# Fitting a minibinder to the edge of a chaperone's sheet

An exposed strand edge poses a mixed chemical problem: its backbone offers hydrogen bonds, while the side chains around it range from oily to charged. A binder has to accommodate all of them in one pose. Here the edge belongs to a type III secretion system chaperone from Endozoicomonas acroporae, and the minibinder has 87 residues.

Target sequence: MSQLEQINQLMIDVGPLTDVHAIVKKKDESGWTLVYEESVWVDFLYSPELQKLTLIAPIGKPGEERQNYTYQTLLEYNWLFETTEGIRIALTEPGGNLMQLLDLFVADLDLSMLRTVVENFTARARRWQAVMMQGGLTAENDDSQESPYADIAPITDGLFKV

Starting binder: MKTESYTITLPNKGPIKNVDNADLELTDNGGGKFTITFKAKGKTIRFNYDEDKNTLDFPADFEDEDNVEEAIRLLALFIVKKLRKKR

Computed backbone of the complex, before any changes:
């Protein structure tokens, strides 16, 4: 069974273990989309050359008044990679949506790891979406317990112990 | 007329159960009108999707067992508005 076929079977198998509504694959592409809701989805992009999956989820965008502070704070969070465990946030285009990304190497990927990663990744993306729906970050709310990173269990411990 | 093909998995939750690797074909008829052909478990269902109204028109003899309409409408909305246009 090819690596692509193994990943495809994992995507099928992870569905019942999550609240995903559907798993969609365009037939001539190396990617899957897990659809939870209209605005909540996770793309998996497979690179056979790099032996990795890249997870991508939309998190919205801040209001114009909070844009600069939000961008700066997110860049600072990206610098703290030990706290974020490799999850990063990037801008798609000027004034555009922000995306949450994570690279997942496929060498030892199994169903338990995929389920844990997907659930944690999606939960964090939903928390960032809530922040952006409120207009983005300010000095008052980025020091609160409302940070999407405050309640995330360590992804690394779960990934490597299974 | 443009047709795109997708593989759909619907987990054993909600109204449509145990659909693995089903075929979905989306045909763009222009003007925000689409024909969707969904093939699962030996059955083929064709229906029309209106992107602007976010509505489905099923065949006259279709009965919506297990709330299939709502599940398919979310898929149609996502595929038409989000997934196709990302490309």
């Amino acid at each position: 069974m090819s690596q692509l076929e193994q990943i495809n079977q994992l995507m099928i198998d992870v569905g019942p273990l999550t609240d995903v509504h559907a798993i969609v694959k365009k037939k001539d592409e190396s990617g899957w989309t897990l659809v939870y809701e209209e605005s909540v989805w996770v793309d998996f992009l497979y690179s056979p050359e790099l032996q990795k999956l890249t997870l991508i989820a939309p998190i919205g965008k801040p209001g114009e008044e909070r844009q600069n502070y939000t961008y700066q704070t997110l860049l600072e969070y990206n610098w703290l990679f030990e706290t974020t465990e490799g999850i990063r946030i990037a801008l798609t285009e000027p004034g555009g949506n922000l995306m949450q990304l994570l690279d997942l190497f496929v060498a030892d990927l199994d169903l338990s790891m995929l389920r844990t990663v997907v659930e944690n990744f999606t939960a964090r993306a939903r928390r960032w979406q809530a922040v952006m729906m409120q207009g983005g970050l300010t000095a008052e709310n980025d020091d609160s317990q409302e940070s999407p990173y405050a309640d995330i269990a360590p992804i690394t411990d779960g990934l490597f112990k299974v | 007329m443009k047709t795109e093909s997708y593989t759909i998995t619907l987990p054993n939750k909600g109204p449509i159960k145990n659909v693995d690797n089903a075929d979905l074909e989306l045909t763009d008829n222009g003007g925000g009108k689409f024909t969707i052909t969904f093939k699962a478990k030996g059955k083929t269902i064709r229906f029309n999707y209106d992107e602007d109204k976010n509505t489905l028109d099923f065949p006259a003899d279709f009965e919506d067992e297990d709330n299939v309409e709502e599940a398919i409408r979310l898929l149609a909305l996502f595929i038409v508005k989000k997934l196709r246009k990302k490309r």

At the start, the binder's first strand pairs with that edge, with Ser5, Thr7 and Thr9 bonding backbone to backbone with target Lys27, Lys25 and Ile23. The loop that follows rests Pro11 against a target helix, and the binder's own helix lays Phe78 on target Thr33, Val35 and Trp41. Throughout, target residues are labelled as such, and all others are the binder's. All structures and binding effects here come from computation, not measurement.

## 1. Position 74

Is this binder improved by changing leucine 74 to arginine? It appears so: predicted binding improves, and this candidate becomes the running best.

Leu74, on the helix, lies against target His21 and Glu38, whereas arginine finds no lasting partner. Elsewhere, Lys13 reaches target Asp19 and Pro15 meets target His21, while some contacts go, including Ala71's hydrogen bond to that histidine. A positive side chain may suit this acidic neighbourhood better than a hydrocarbon, even without a salt bridge.

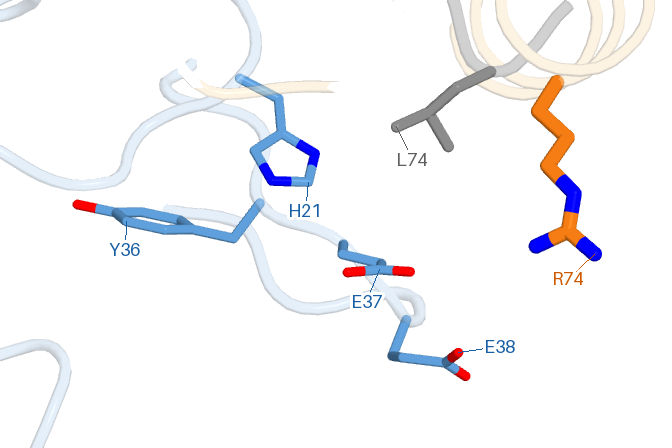
Leucine 74 to arginine beside target His21, Tyr36, Glu37 and Glu38, with the old side chain gray, the new one orange and target residues blue. Throughout, dashed lines are the polar contacts of just the one model drawn; the discussion ignores those that don't recur across predictions.

## 2. Positions 5 and 14

Does changing serine 5 to threonine and glycine 14 to leucine improve binding? No, it makes predicted binding far worse.

Thr5 keeps serine's contacts with target Lys27. Leu14 leans on target His21, which glycine only grazes, but neighbouring Lys13 loses its hydrogen bond and packing with target Pro16. The loop may need a shape that glycine adopts easily, though neither substitution is tested alone.

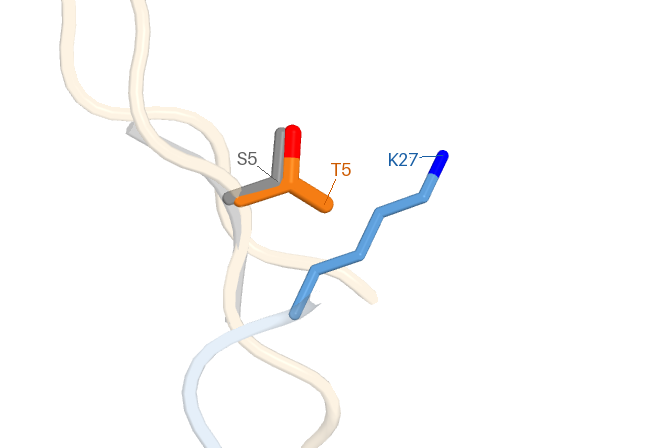
Serine 5 to threonine beside target Lys27.

## 3. Positions 4, 6 and 83

If we change glutamate 4 to glutamine, tyrosine 6 to arginine and leucine 83 to isoleucine, is the binder stronger or weaker? Far weaker, by prediction, and it cannot be placed reliably on the target.

In the running best, Glu4 forms a salt bridge with target Lys26, Tyr6 covers target Val24 and Lys26, and Leu83 touches target Val24 and Thr33. Removing a negative charge and adding a positive one beside a lysine-rich strand plausibly causes repulsion, but the substitutions cannot be judged separately.

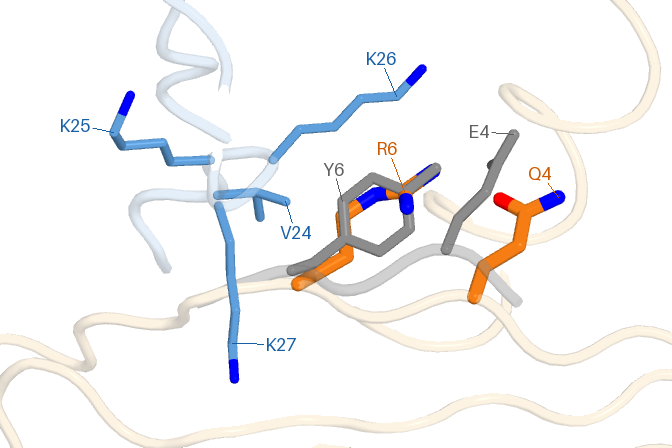
Tyrosine 6 to arginine and glutamate 4 to glutamine beside target Val24, Lys25, Lys26 and Lys27.

## 4. Position 11

Would changing proline 11 to glycine disrupt binding? Yes, modelled binding is severely disrupted.

The proline ring nestles against target Gly15, Pro16 and Val20. Glycine trades this for a backbone hydrogen bond to target His21, while Leu10 leaves target Ala22 and Lys13 releases target Pro16. Proline probably supplies both contact surface and the stiffness that positions its neighbours.

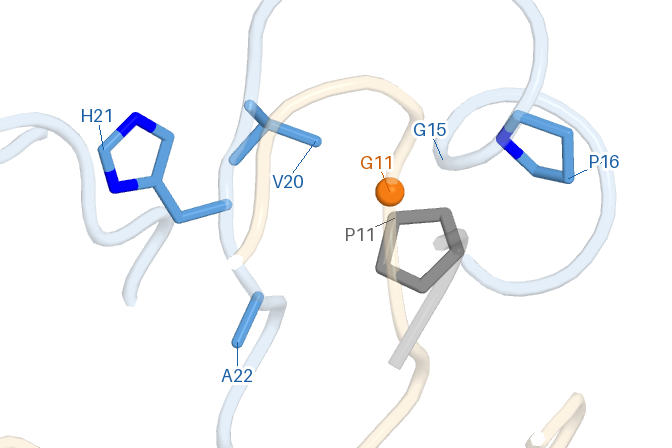
Proline 11 to glycine beside target Gly15, Pro16, Val20, His21 and Ala22.

## 5. Position 54

Is the binder improved by changing asparagine 54 to arginine? It appears not; computed binding worsens sharply.

Neither residue at this fifth-strand position holds on to the target. Pro11 slips from target Val20 and Pro15 from target His21, but these indirect changes do not clearly explain so large a drop.

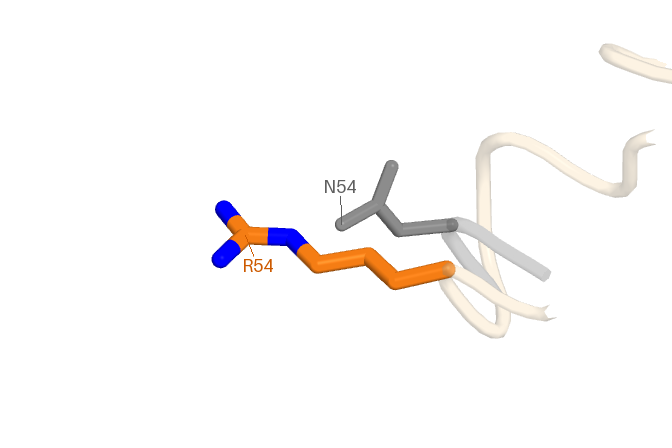
Asparagine 54 to arginine, with no target residue near enough to draw.

## 6. Positions 6, 8 and 78

Does changing tyrosine 6 to arginine, isoleucine 8 to leucine and phenylalanine 78 to methionine improve binding? No, the prediction is far worse, and no trustworthy complex emerges.

Beforehand, Tyr6 and Ile8 both meet target Val24, and Phe78 covers target Thr33, Val35 and Trp41. Exchanging flat aromatic rings for flexible chains may loosen strand and helix together, and Arg6 again brings positive charge toward target Lys26. Each substitution's share is unknown.

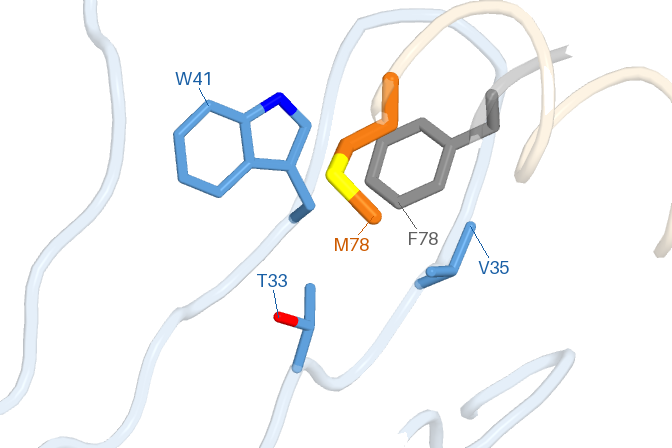
Phenylalanine 78 to methionine beside target Thr33, Val35 and Trp41.

## 7. Positions 12 and 54

After changing asparagine 12 to glutamine and asparagine 54 to arginine, would you expect a stronger or weaker binder? Much weaker, according to the calculation.

Neither position engages the target before or after. Thr9 loses touch with target Ile12 and Lys13 with target Pro16, while Lys82 gains target Trp41. Arg54 is the likely cause, since it fares badly alone.

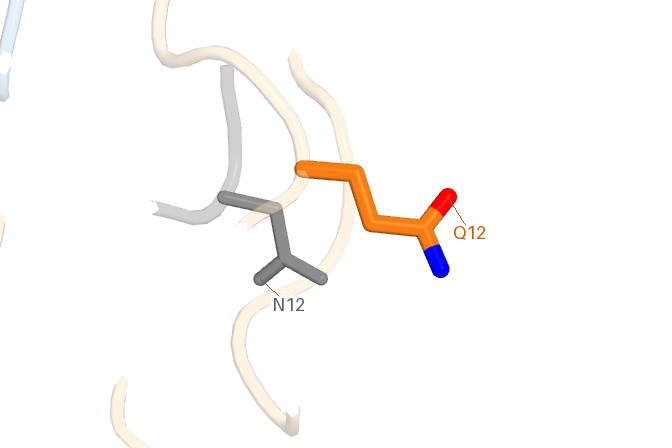
Asparagine 12 to glutamine, with no target residue close enough to show.

## 8. Position 12

Would changing asparagine 12 to glutamine alone disrupt binding? No, predicted binding looks undisturbed, and the running best stays as it is.

The slightly longer amide, like the original, makes no persistent contact from the loop. Pro11 and Lys13 lose packing around target Pro16 at no evident cost. This supports blaming Arg54 for the previous result.

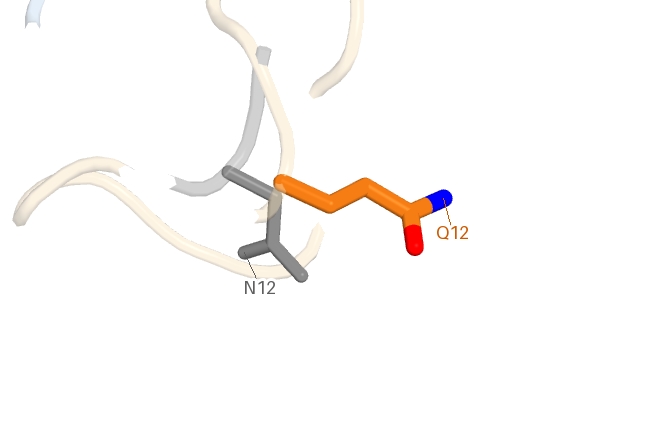
Asparagine 12 to glutamine, with no target residue in drawing range.

## 9. Position 7

Is the binder improved by changing threonine 7 to lysine? It appears not; modelled binding worsens.

The backbone hydrogen bond to target Lys25 survives, but Lys13, Pro15 and Leu75 lose contact with target Asp19, His21 and Ala22, respectively. Threonine's branched side chain favors strands, and its replacement puts like charges side by side. Either effect could account for the loss.

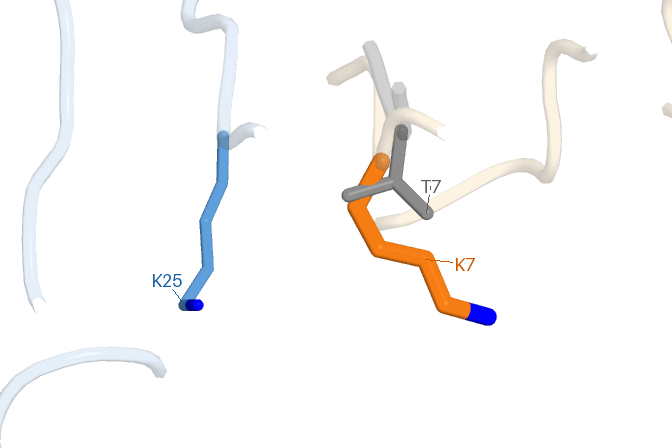
Threonine 7 to lysine beside target Lys25.

## 10. Position 87

Does changing arginine 87 to histidine improve binding? No, it is predicted to be roughly neutral and is not kept.

The terminal arginine forms a salt bridge with target Asp43 and touches target Leu45. Histidine does neither, but Lys82 now pairs with target Asp43 and lies against target Trp41, which may compensate.

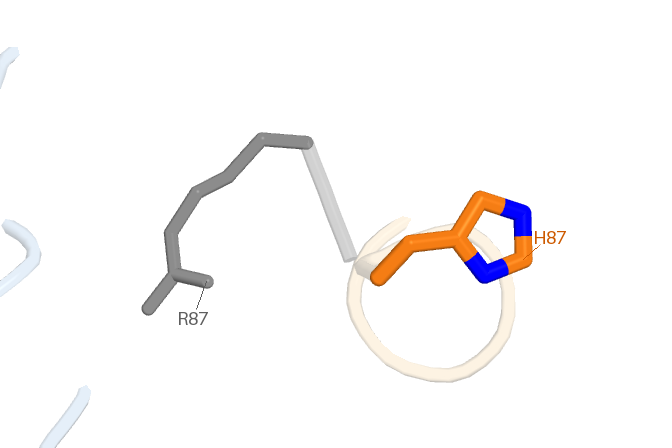
Arginine 87 to histidine, with the old binder laid onto the new pose and no target residue near enough to draw.

## 11. Positions 5 and 84

If we change serine 5 to threonine and arginine 84 to lysine, is the result stronger or weaker? Far weaker, in the model.

Thr5 preserves the pairing with target Lys27, and helix position 84 has no steady partner either way. Among several shifts elsewhere, Lys13 again loses its hydrogen bond to target Pro16. The local contacts do not explain why such conservative substitutions cost so much.

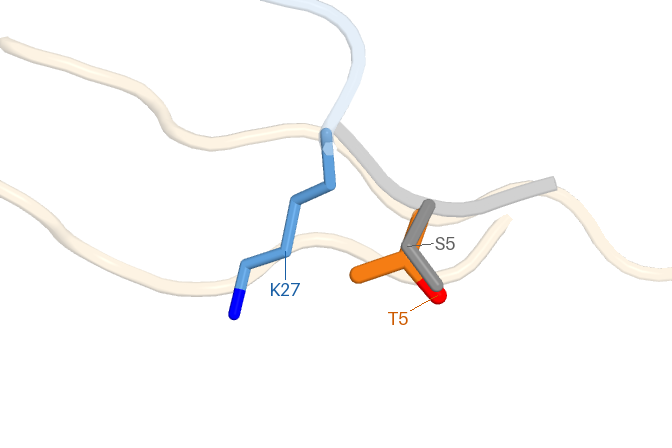
Serine 5 to threonine next to target Lys27.

## 12. Positions 15, 75 and 78

Would changing proline 15 to glycine, leucine 75 to proline and phenylalanine 78 to tyrosine disrupt binding? Yes, computed binding weakens.

Gly15 gives up proline's contact with target His21, while Pro75 still touches target Ala22. Tyr78 keeps the ring's packing and adds hydrogen bonds to target Thr33 and Asp43, but Lys13 loses its bond to target Pro16. A looser loop or a proline-strained helix could outweigh the gains, though no cause is isolated.

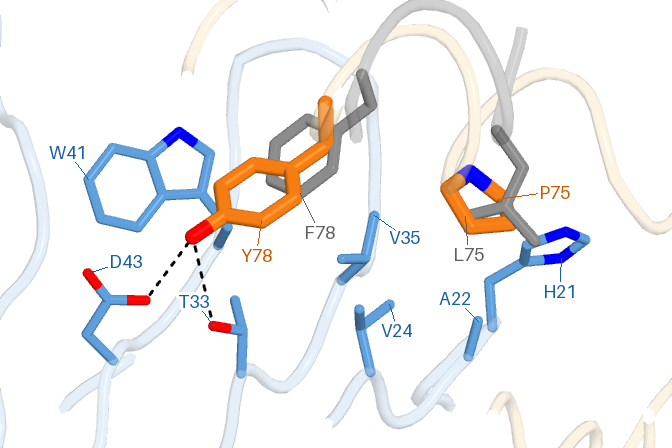
Phenylalanine 78 to tyrosine and leucine 75 to proline among target His21, Ala22, Val24, Thr33, Val35, Trp41 and Asp43.

## 13. Positions 12 and 59

Is the binder improved by changing asparagine 12 to glutamine and proline 59 to alanine? It appears so: predicted binding improves, and both substitutions join Arg74 in the running best.

Both loop positions stay clear of steady contact, and the packing lost around target Pro16 matches candidate 8. Because Gln12 alone is neutral, Ala59 probably makes the difference, by itself or together with Gln12. The contacts do not reveal how.

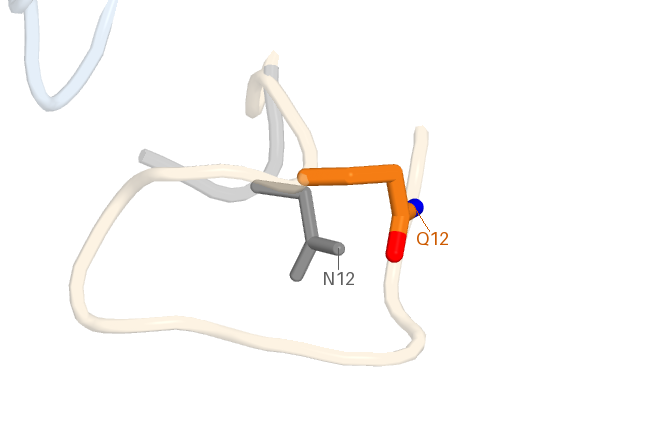
Asparagine 12 to glutamine, with no target residue close enough to appear.

## 14. Position 39

Does changing lysine 39 to arginine improve binding? No, the computed effect is roughly neutral, so Lys39 stays.

This third-strand position keeps its charge and remains uninvolved with the target. Arg87 loses its salt bridge to target Asp43, again suggesting that this pairing is dispensable.

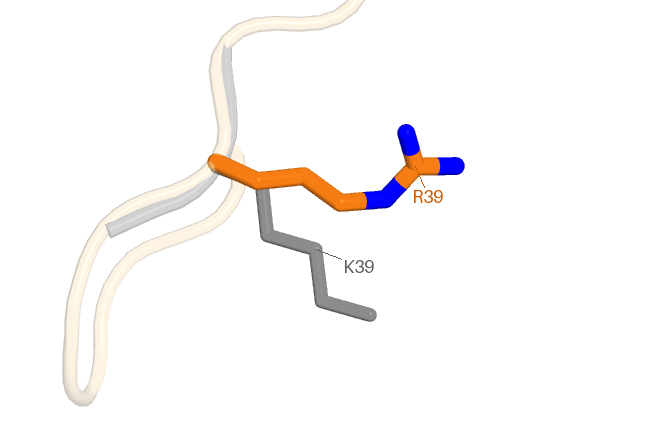
Lysine 39 to arginine, with no target residue near enough to show.

## 15. Positions 10 and 78

After changing leucine 10 to phenylalanine and phenylalanine 78 to tyrosine, would you call the binder stronger or weaker? Far weaker, as predicted here.

Phe10 touches target Ala22 as leucine does. Tyr78 retains target Val35 and Trp41 but loses target Thr33, and this time forms no hydrogen bonds to the target. An unsatisfied hydroxyl or a crowded loop might be responsible; this candidate cannot distinguish them.

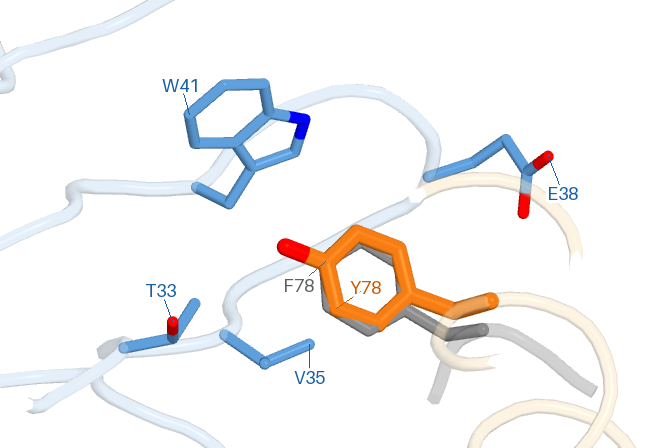
Phenylalanine 78 to tyrosine beside target Thr33, Val35, Glu38 and Trp41.

## 16. Positions 5, 20 and 83

Would changing serine 5 to threonine, aspartate 20 to lysine and leucine 83 to alanine disrupt binding? No, it enhances predicted binding, and all three enter the running best.

Thr5 maintains the contacts with target Lys27, and loop position 20 has no stable partner before or after. Ala83 surrenders leucine's contacts with target Val24 and Thr33, and Ile8 also leaves that valine. Meanwhile, Pro11 and Lys13 regain target Pro16, and Lys13 meets target Asp19.

The combination may seat the loop better, but no single substitution earns the credit. Since Thr5 also appears in two much poorer candidates, its effect may depend on the accompanying changes.

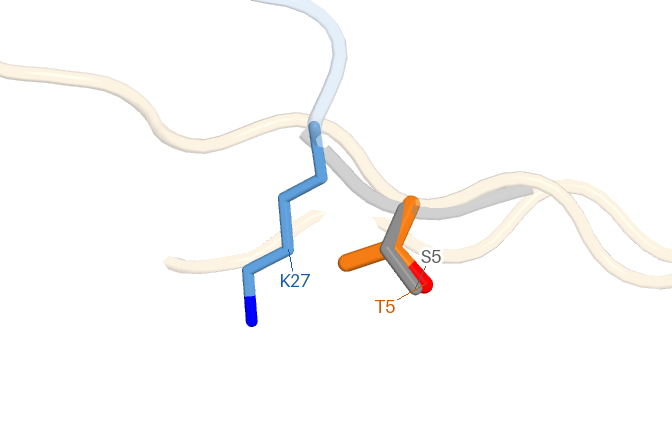
Serine 5 to threonine alongside target Lys27.

## 17. Positions 11, 57 and 87

Is the binder improved by changing proline 11 to glycine, aspartate 57 to asparagine and arginine 87 to glutamine? It appears not; modelled binding worsens.

Positions 57 and 87 lack lasting contacts in both designs. Gly11 again exchanges packing on target Gly15 and Pro16 for a backbone bond to target His21, while Leu10 and Lys13 let go of target Ala22 and Pro16. The resemblance to candidate 4 points to the missing proline.

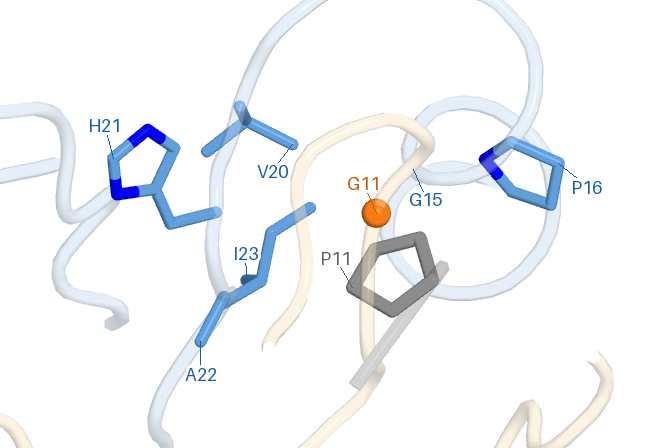
Proline 11 to glycine beside target Gly15, Pro16, Val20, His21, Ala22 and Ile23.

## What this target asks of a binder

Candidate 16 is the overall best and is predicted to bind far better than the start, with a confidently modelled interface. It carries Thr5, Gln12, Lys20, Ala59, Arg74 and Ala83.

Final binder: MKTETYTITLPQKGPIKNVKNADLELTDNGGGKFTITFKAKGKTIRFNYDEDKNTLDFAADFEDEDNVEEAIRRLALFIVKKARKKR

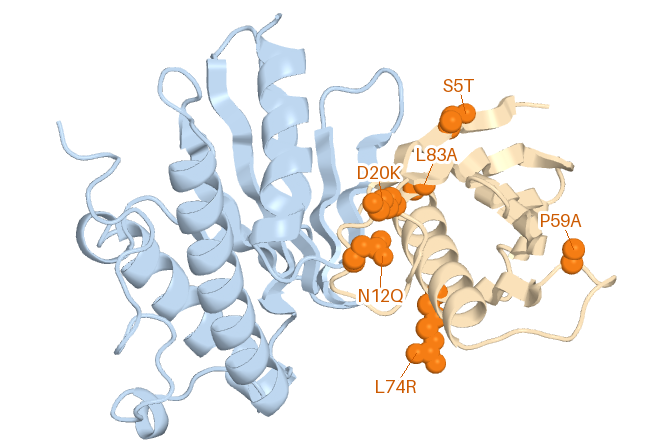
The whole final complex, with the target pale blue, the binder pale orange and side chains that differ from the start as orange spheres.

The predictions favor an edge strand whose backbone at positions 5, 7 and 9 pairs with target Lys27, Lys25 and Ile23, with threonine preferred over lysine at 7. Acidic Glu4 complements target Lys26, and aromatic Tyr6 spreads across target Val24, Lys25 and Lys26.

In the loop, they favor keeping Leu10 on target Ala22, rigid Pro11 on target Gly15 and Pro16, and Pro15 on target His21. Lys13 bonds to the backbone of target Pro16 and Thr18, and every candidate seen to lose its bond to that proline fares worse.

On the helix, they favor nonpolar Leu75 and Ile79 against target Ala22 and Val24, an unsubstituted Phe78 ring over target Thr33, Val35 and Trp41, and positive Lys82 beside target Asp43. Arginine does better than leucine at 74, while a bulky residue at 83 and a salt bridge from 87 appear unnecessary.

The predictions disfavor added positive charge along the pairing strand, glycine at 11 and arginine at 54. Replacing Phe78 also looks risky, although it is only tried alongside other substitutions. In these models, a new hydrogen bond is no guarantee of improvement, especially when it comes at the expense of the loop's fit.